# Substitutions in a minibinder against antibiotic biosynthesis monooxygenase

The target was antibiotic biosynthesis monooxygenase.

Target sequence: MSIVRINAITVPPDAGNELMRRFEQRVGEVETMKGFESLELLRPADGDTWFVYTRWASEADFLGWVSSPAFARGHAEASEQPVAHGAELLSFDIVLEAAPISKDAA

Starting minibinder: SESLFDQVKRLLKEGIRGMSERDRRKVEAFIERSREEYGDSVEALENLLVGAMWLVKTLTGSYSPEFREAARRIRALLAAAQ

Here is the predicted structure of the unmutated complex.
Amino acid sequence: MSIVRINAITVPPDAGNELMRRFEQRVGEVETMKGFESLELLRPADGDTWFVYTRWASEADFLGWVSSPAFARGHAEASEQPVAHGAELLSFDIVLEAAPISKDAA
Amino acid sequence: SESLFDQVKRLLKEGIRGMSERDRRKVEAFIERSREEYGDSVEALENLLVGAMWLVKTLTGSYSPEFREAARRIRALLAAAQ
């Protein structure tokens, strides 16, 4: 059963472009991880709290990412030149999912 | 004798003693998962430390002096083991 893990971070108004640039560099690494399903970087409509939304096949797969060499490299860079402050890990199971019915398929 | 992994685990457990029981259990589960997934080489344990630091920061918002000292000791231990 898939799970969602969200890193909720506070990003100053002028730091959003730098945050996006950093995530573009790291997406290629996380895409290869066992059990990875998706990553979305969510900009708040109001306020300064961004979500790094990730979806995984299992908790074990998520923890495998956090302990990986790729994670360690990205985290070391973020710690040296932080663009965000305040962090919280929000944890969810997916209990209901729906997708659009495509009417435009050719 | 105590393995390198057991030394790292012990130091981390000392560093998180001030955290809630719930949060300590999460960090301890992470430690075991990291060993299961990546083993206990020096490189794997260095990565374990980075992940543990991230996890502690996201659970509690800061690093206690005790945790900072634990991290410092682990880095020294791993450097000496190379």
């Amino acid at each position: 059963m898939s799970i969602v893990r969200i890193n909720a971070i506070t990003v100053p108004p002028d730091a959003g472009n730098e945050l996006m640039r950093r995530f573009e560099q790291r997406v290629g690494e996380v895409e290869t991880m066992k059990g990875f399903e998706s990553l979305e970087l969510l900009r708040p409509a109001d306020g300064d709290t961004w979500f790094v939304y990730t979806r995984w096949a299992s908790e074990a797969d998520f923890l495998g990412w956090v302990s990986s060499p790729a994670f360690a490299r990205g985290h070391a860079e973020a710690s040296e030149q932080p663009v965000a402050h305040g962090a919280e890990l929000l944890s969810f199971d997916i209990v209901l999912e729906a997708a659009p019915i495509s009417k435009d398929a050719a | 004798s105590e393995s390198l992994f057991d030394q790292v685990k012990r130091l981390l457990k000392e560093g998180i003693r001030g955290m809630s029981e719930r949060d300590r259990r999460k960090v301890e589960a992470f430690i075991e998962r990291s060993r299961e997934e990546y083993g206990d080489s020096v490189e794997a344990l260095e990565n374990l430390l980075v992940g543990a630091m991230w996890l502690v920061k996201t659970l509690t918002g800061s690093y206690s002096p005790e945790f900072r000292e634990a991290a410092r000791r682990i880095r020294a231990l791993l450097a000496a083991a190379q």

All structures, and the effect of every substitution, were inferred from computational predictions rather than measured.

## G51E

The first candidate placed glutamate at G51, in the binder's third helix, where glycine had only grazed target V66 and F71. The substitution was a heavy loss for predicted binding, and the starting design remained the parent, the best design so far. No reliable complex emerged. The glycine probably lay too close to this nonpolar surface to leave room for a charged side chain.

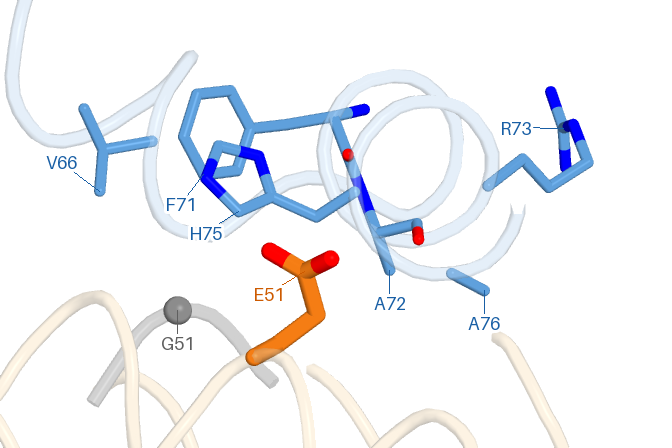
G51E near target V66, F71 and H75, with the old residue in gray, the new in orange and the target's residues in blue. The close-ups each come from a single predicted structure, whose polar contacts are dashed; the text follows the consensus of the predictions, so the two can differ.

## N47I

Isoleucine replaced N47, a third-helix residue that rested against target S68, P69 and A72. In the model, binding moved sharply downward from the parent, which was retained. The candidate could not be placed with confidence, so the cause was uncertain, though a branched, nonpolar side chain may have fitted poorly at the start of this target helix.

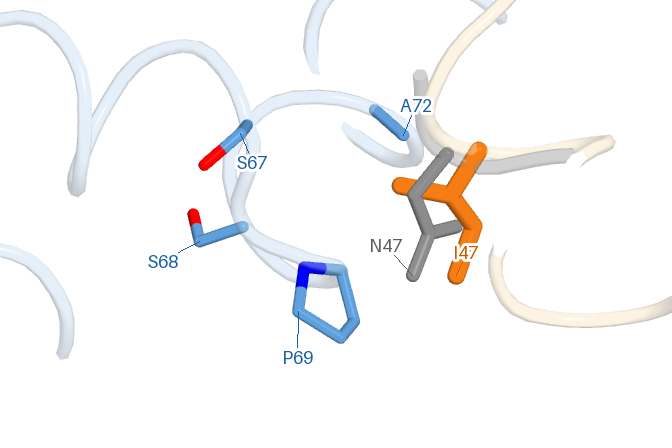
N47I beside target S68, P69 and A72.

## Y38N

Binder Y38, in the second helix, was changed to asparagine. The tyrosine had lain across target G64, S67, S68 and P69 and hydrogen-bonded to the G64 backbone. Relative to the parent, Y38N made the predicted interaction weaker, and it was set aside. Asparagine formed hydrogen bonds with target S67, including its backbone, and binder R33 gained one to the backbone of target A60. These apparently did not repay the loss of the ring's broad contact.

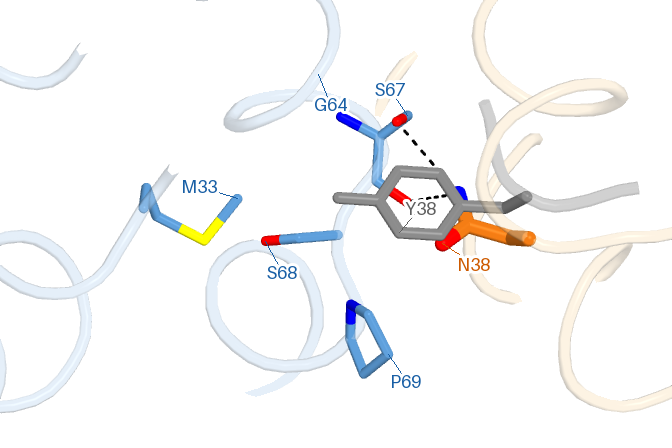
Y38N with target G64, S67, S68 and P69.

## K57W

Tryptophan was tried at K57, a third-helix lysine in marginal contact with target A87. Modelled binding dropped steeply, and the lysine stayed. There was no dependable bound structure to inspect, but a rigid indole may have been too bulky for a site that accommodated a flexible chain.

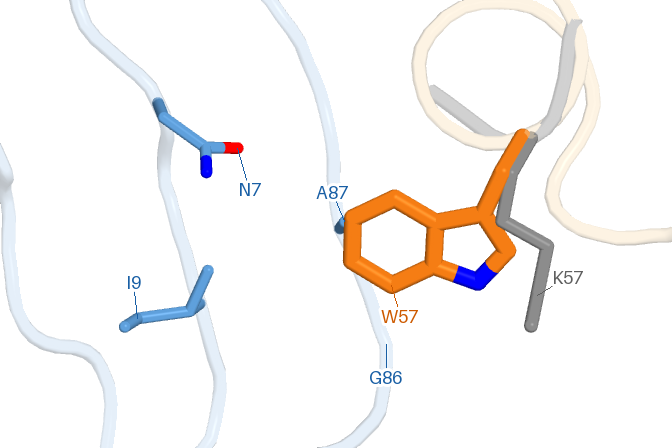
K57W laid onto the parent's pose, near target N7, I9 and A87.

## F30W

The second-helix residue F30, nestled against target L63, V66 and S67, was enlarged to tryptophan. With F30W, the binder was expected to hold the target far less avidly, and the parent stood. The prediction settled on no convincing arrangement, perhaps because the larger ring kept the binder and target helices apart.

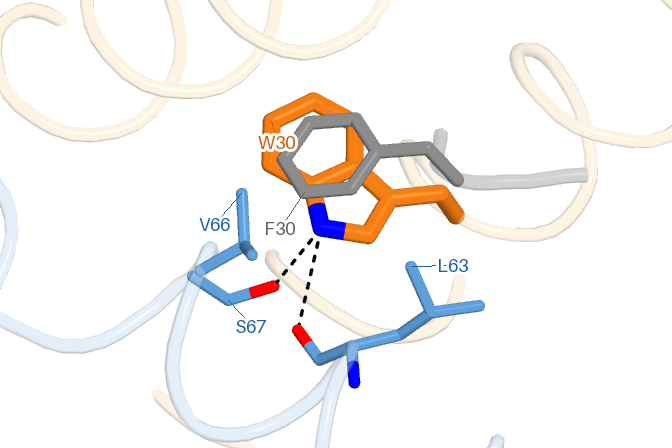
F30W facing target L63, V66 and S67.

## R33V

Valine took the place of R33, which leaned from the binder's second helix onto target A60 and L63. The variant appeared in the model to bind much more strongly than the parent, and it became the new parent. Valine kept both contacts. Elsewhere, binder E37 gained a salt bridge with target K34, while binder Y38 ceased to pack against target G64. A compact hydrophobic group probably suited the alanine and leucine better than a long, charged one.

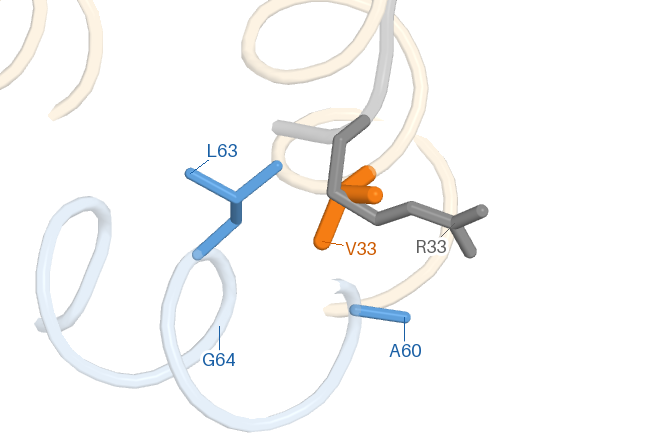
R33V against target A60, L63 and G64.

## G51I

Binder G51, still only brushing target V66 and F71, was changed to isoleucine. This counted as a severe setback for predicted binding and was not kept. No trustworthy pose resulted. Since a hydrophobic residue had now failed as glutamate had, lack of space was a likelier explanation than charge alone.

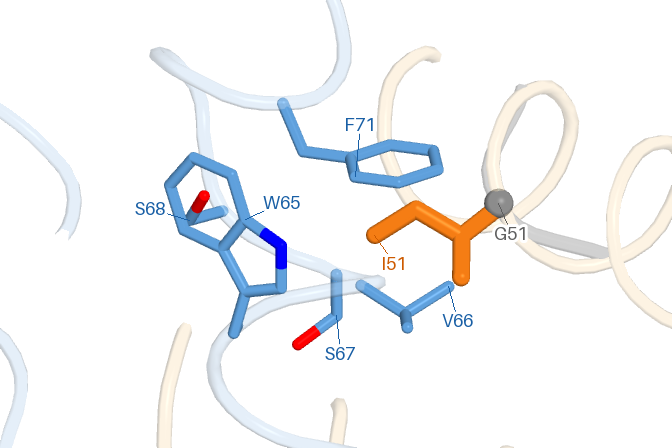
G51I superimposed on the parent's pose, near target V66, S67 and F71.

## W54R

Arginine replaced third-helix W54, whose indole sat among target residues including F62, V66, F71 and H75. According to the model, binding fell far below that of the parent, so tryptophan was retained. The candidate had no well-defined binding mode. Burying a positive charge in this largely nonpolar, aromatic patch would presumably have been costly.

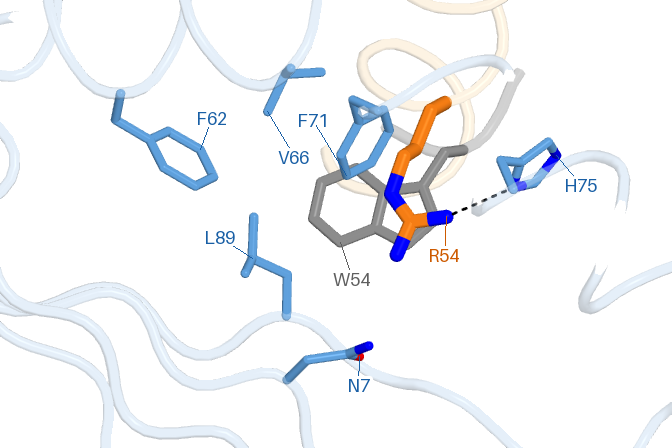
W54R among target N7, F62, V66, F71, H75 and L89.

## G51Q

Glutamine was introduced at binder G51, the point of light contact with target V66 and F71. Compared with the parent, the computed interaction became much weaker, and glycine remained. Again the complex could not be modelled reliably. Charged, hydrophobic and neutral polar replacements had all fared badly, suggesting that glycine's small size allowed the helix to approach the target.

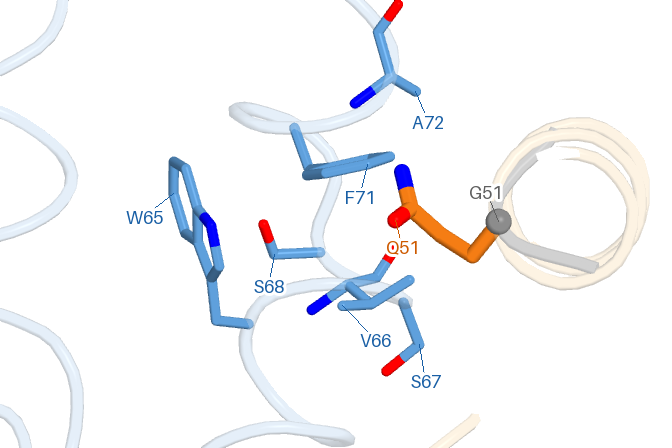
G51Q overlaid on the parent's pose, near target V66, F71 and A72.

## K26T

Threonine was tested at K26, a second-helix lysine with no persistent contact with the target. Predicted binding rose, and K26T was carried forward alongside R33V. The threonine just reached target E59 and L63. Such faint contacts did not explain the gain, although a shorter side chain may have fitted more easily at the edge of the interface.

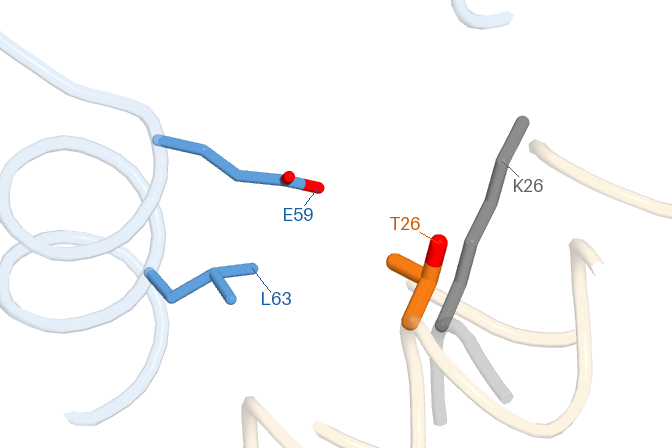
K26T near target E59 and L63.

## W54F

Binder W54, which in this parent contacted target N7, F62, V66, F71 and H75, was reduced to phenylalanine. With W54F, the binder was predicted to engage the target much as before, and the parent was unchanged. Phenylalanine kept target N7, V66 and F71 but lost F62 and H75. In light of the arginine result, an uncharged aromatic ring against the middle of this patch seemed more important than the indole's full reach.

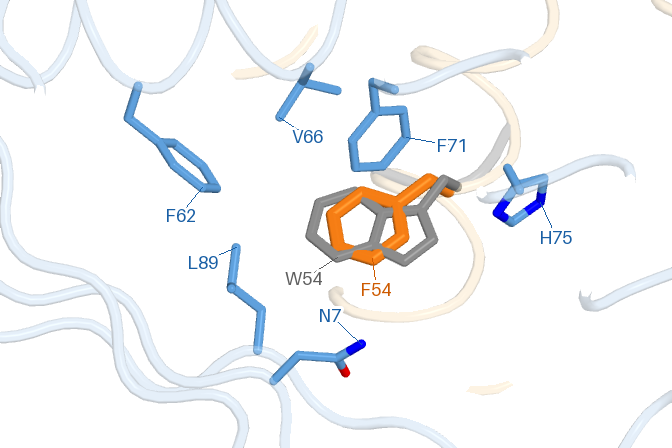
W54F among target N7, F62, V66, F71, H75 and L89.

## S34F

Phenylalanine replaced S34, a second-helix serine that skimmed target S67. The variant seemed, by prediction, to bind far less strongly than the parent and was discarded. No credible docked structure was obtained. As with binder G51, the sparse contact of a small residue may have marked a tight space.

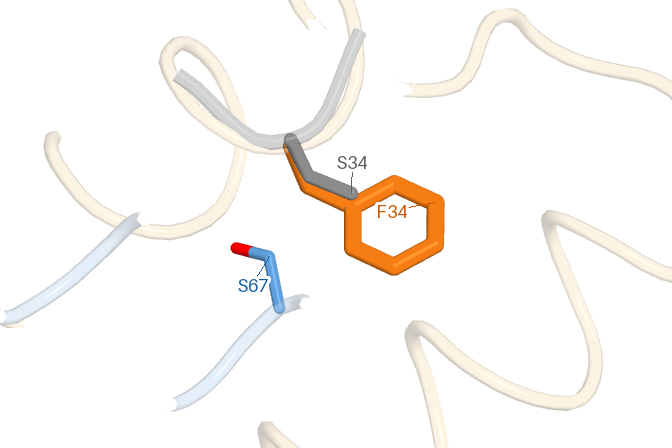
S34F opposite target S67.

## Y38H

Binder Y38, now resting on target S67, S68 and P69, was exchanged for histidine. The substitution was essentially neutral for predicted binding, and tyrosine stayed. Histidine lay against target S67 and S68 and hydrogen-bonded to S67 and the G64 backbone. Unlike asparagine, it offered a flat ring as well as polar atoms, which may explain why it could stand in for tyrosine.

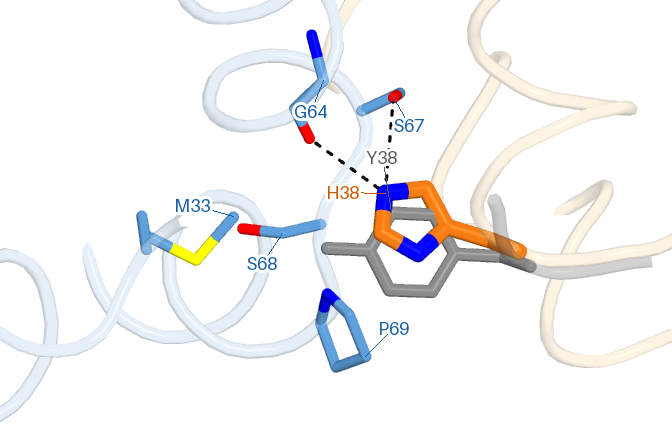
Y38H with target G64, S67, S68 and P69.

## V33Q

Glutamine replaced binder V33, which sat against target A60 and L63. Modelled binding moved a long way down from the parent, and valine was kept. Glutamine preserved both contacts and added a hydrogen bond to the target's A60 backbone. Binder Y38 regained its packing against target G64, but the salt bridge between binder E37 and target K34 disappeared.

Both arginine and glutamine thus ranked well below valine, and both lacked that bridge. A short nonpolar residue plausibly seated the helix in a way that the longer polar ones could not.

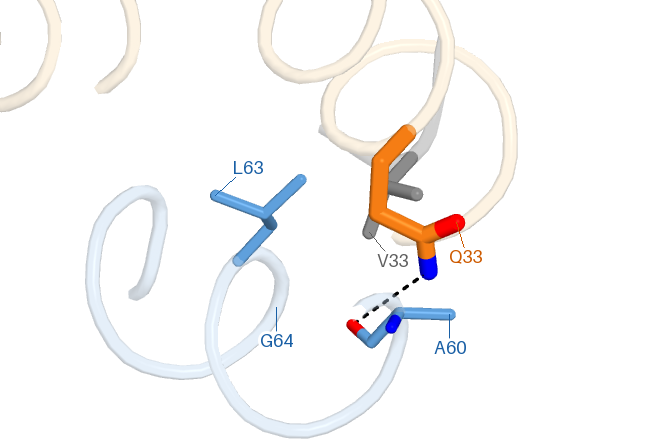
V33Q against target A60, L63 and G64.

## F30L

Binder F30, still in contact with target L63, V66 and S67, was changed to leucine. Relative to the parent, F30L strengthened the predicted interaction, and it joined K26T/R33V in the new parent. Leucine met the same target residues, and binder Y38 again packed against target G64. Together with the tryptophan result, this suggested that a slimmer, nonaromatic side chain let the helices fit more closely.

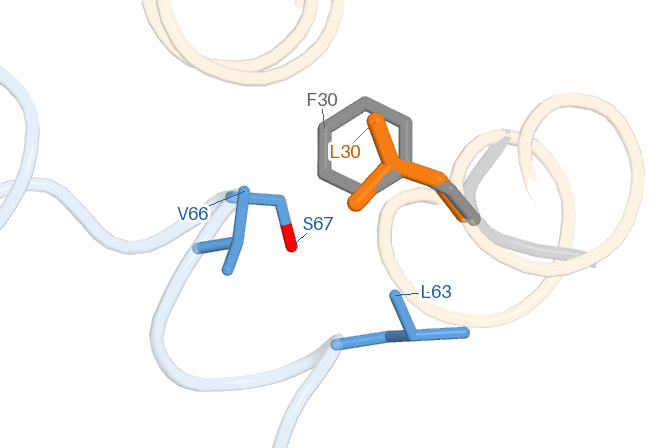
F30L facing target L63, V66 and S67.

## T58L

Leucine was tried at third-helix T58, which lay along target A87, E88 and L89 and shared a backbone-to-backbone hydrogen bond with L89. Computed binding held about steady, and the substitution was not adopted. Leucine preserved these interactions and also reached target N7. The position was probably tolerant because its hydrogen bond to the target strand used only main-chain atoms.

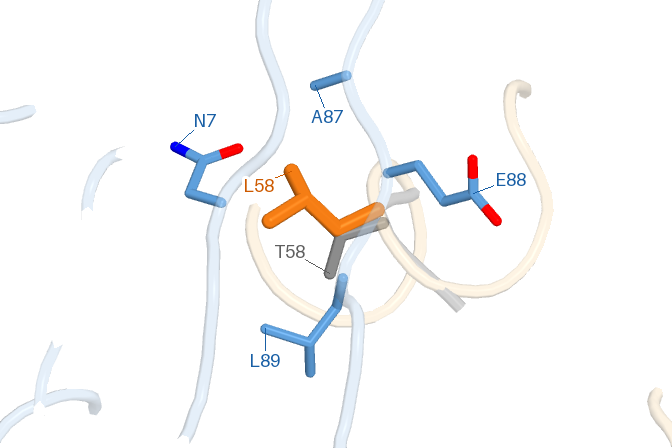
T58L alongside target N7, A87, E88 and L89.

## L30M

Methionine replaced binder L30 at its contact with target L63, V66 and S67. With L30M, the binder was expected to bind about as avidly as before, so leucine remained. Methionine touched the same residues, although binder V33 lost contact with target L63. The site appeared to accept either of these medium-sized hydrophobic chains.

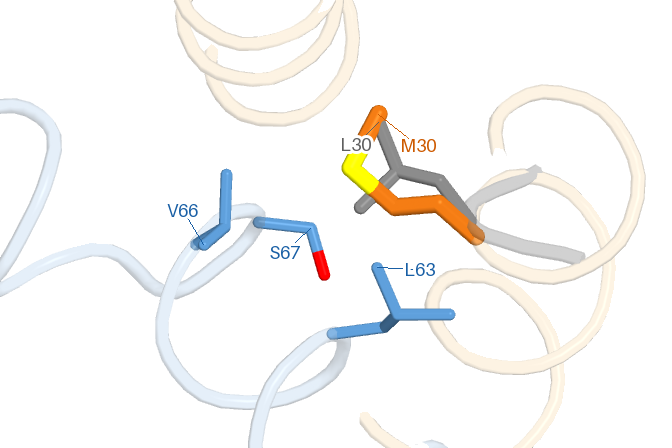
L30M facing target L63, V66 and S67.

## The K26T/F30L/R33V design

The best design overall carried K26T/F30L/R33V. Its predicted binding ranked far above that of the starting design, and its interface was modelled with confidence.

Final sequence: SESLFDQVKRLLKEGIRGMSERDRRTVEALIEVSREEYGDSVEALENLLVGAMWLVKTLTGSYSPEFREAARRIRALLAAAQ

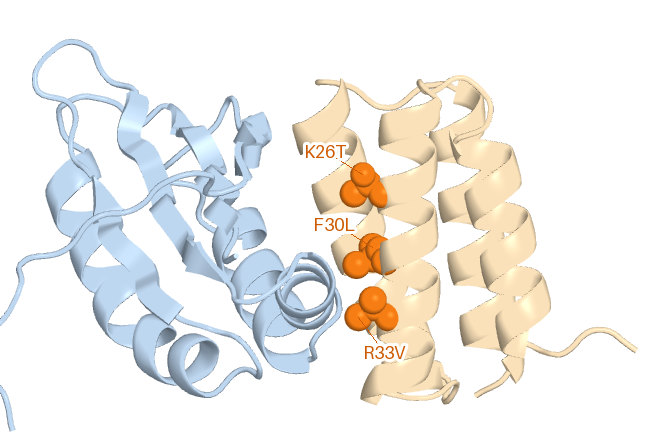
The whole final complex, with the target in pale blue, the binder in pale orange and the K26T/F30L/R33V side chains as orange spheres.

## What the predictions favored

Along the binder's second helix, the predictions favored modestly sized hydrophobic residues: leucine or methionine at position 30 against target L63, V66 and S67, and valine at 33 against target A60 and L63. Binder E37 paired with target K34, though its contribution was never tested separately. Position 38 did best with a ring capable of hydrogen bonding, tyrosine or histidine, and threonine was preferred to lysine at the peripheral position 26.

On the third helix, they favored an aromatic residue, tryptophan or phenylalanine, at position 54 against target V66 and F71, with glycine retained at 51 and asparagine at 47. Position 58 accepted threonine or leucine while its backbone bonded to target L89. Binder V50 covered target A72 and H75 but was not varied.

The changes to avoid, on these predictions, were added bulk at binder positions 34 and 51, tryptophan at 30 or 57, isoleucine at 47, asparagine at 38, arginine at 54 and long polar side chains at 33. Across the series, side chains sized to the available space appeared to matter more than additional hydrogen bonds.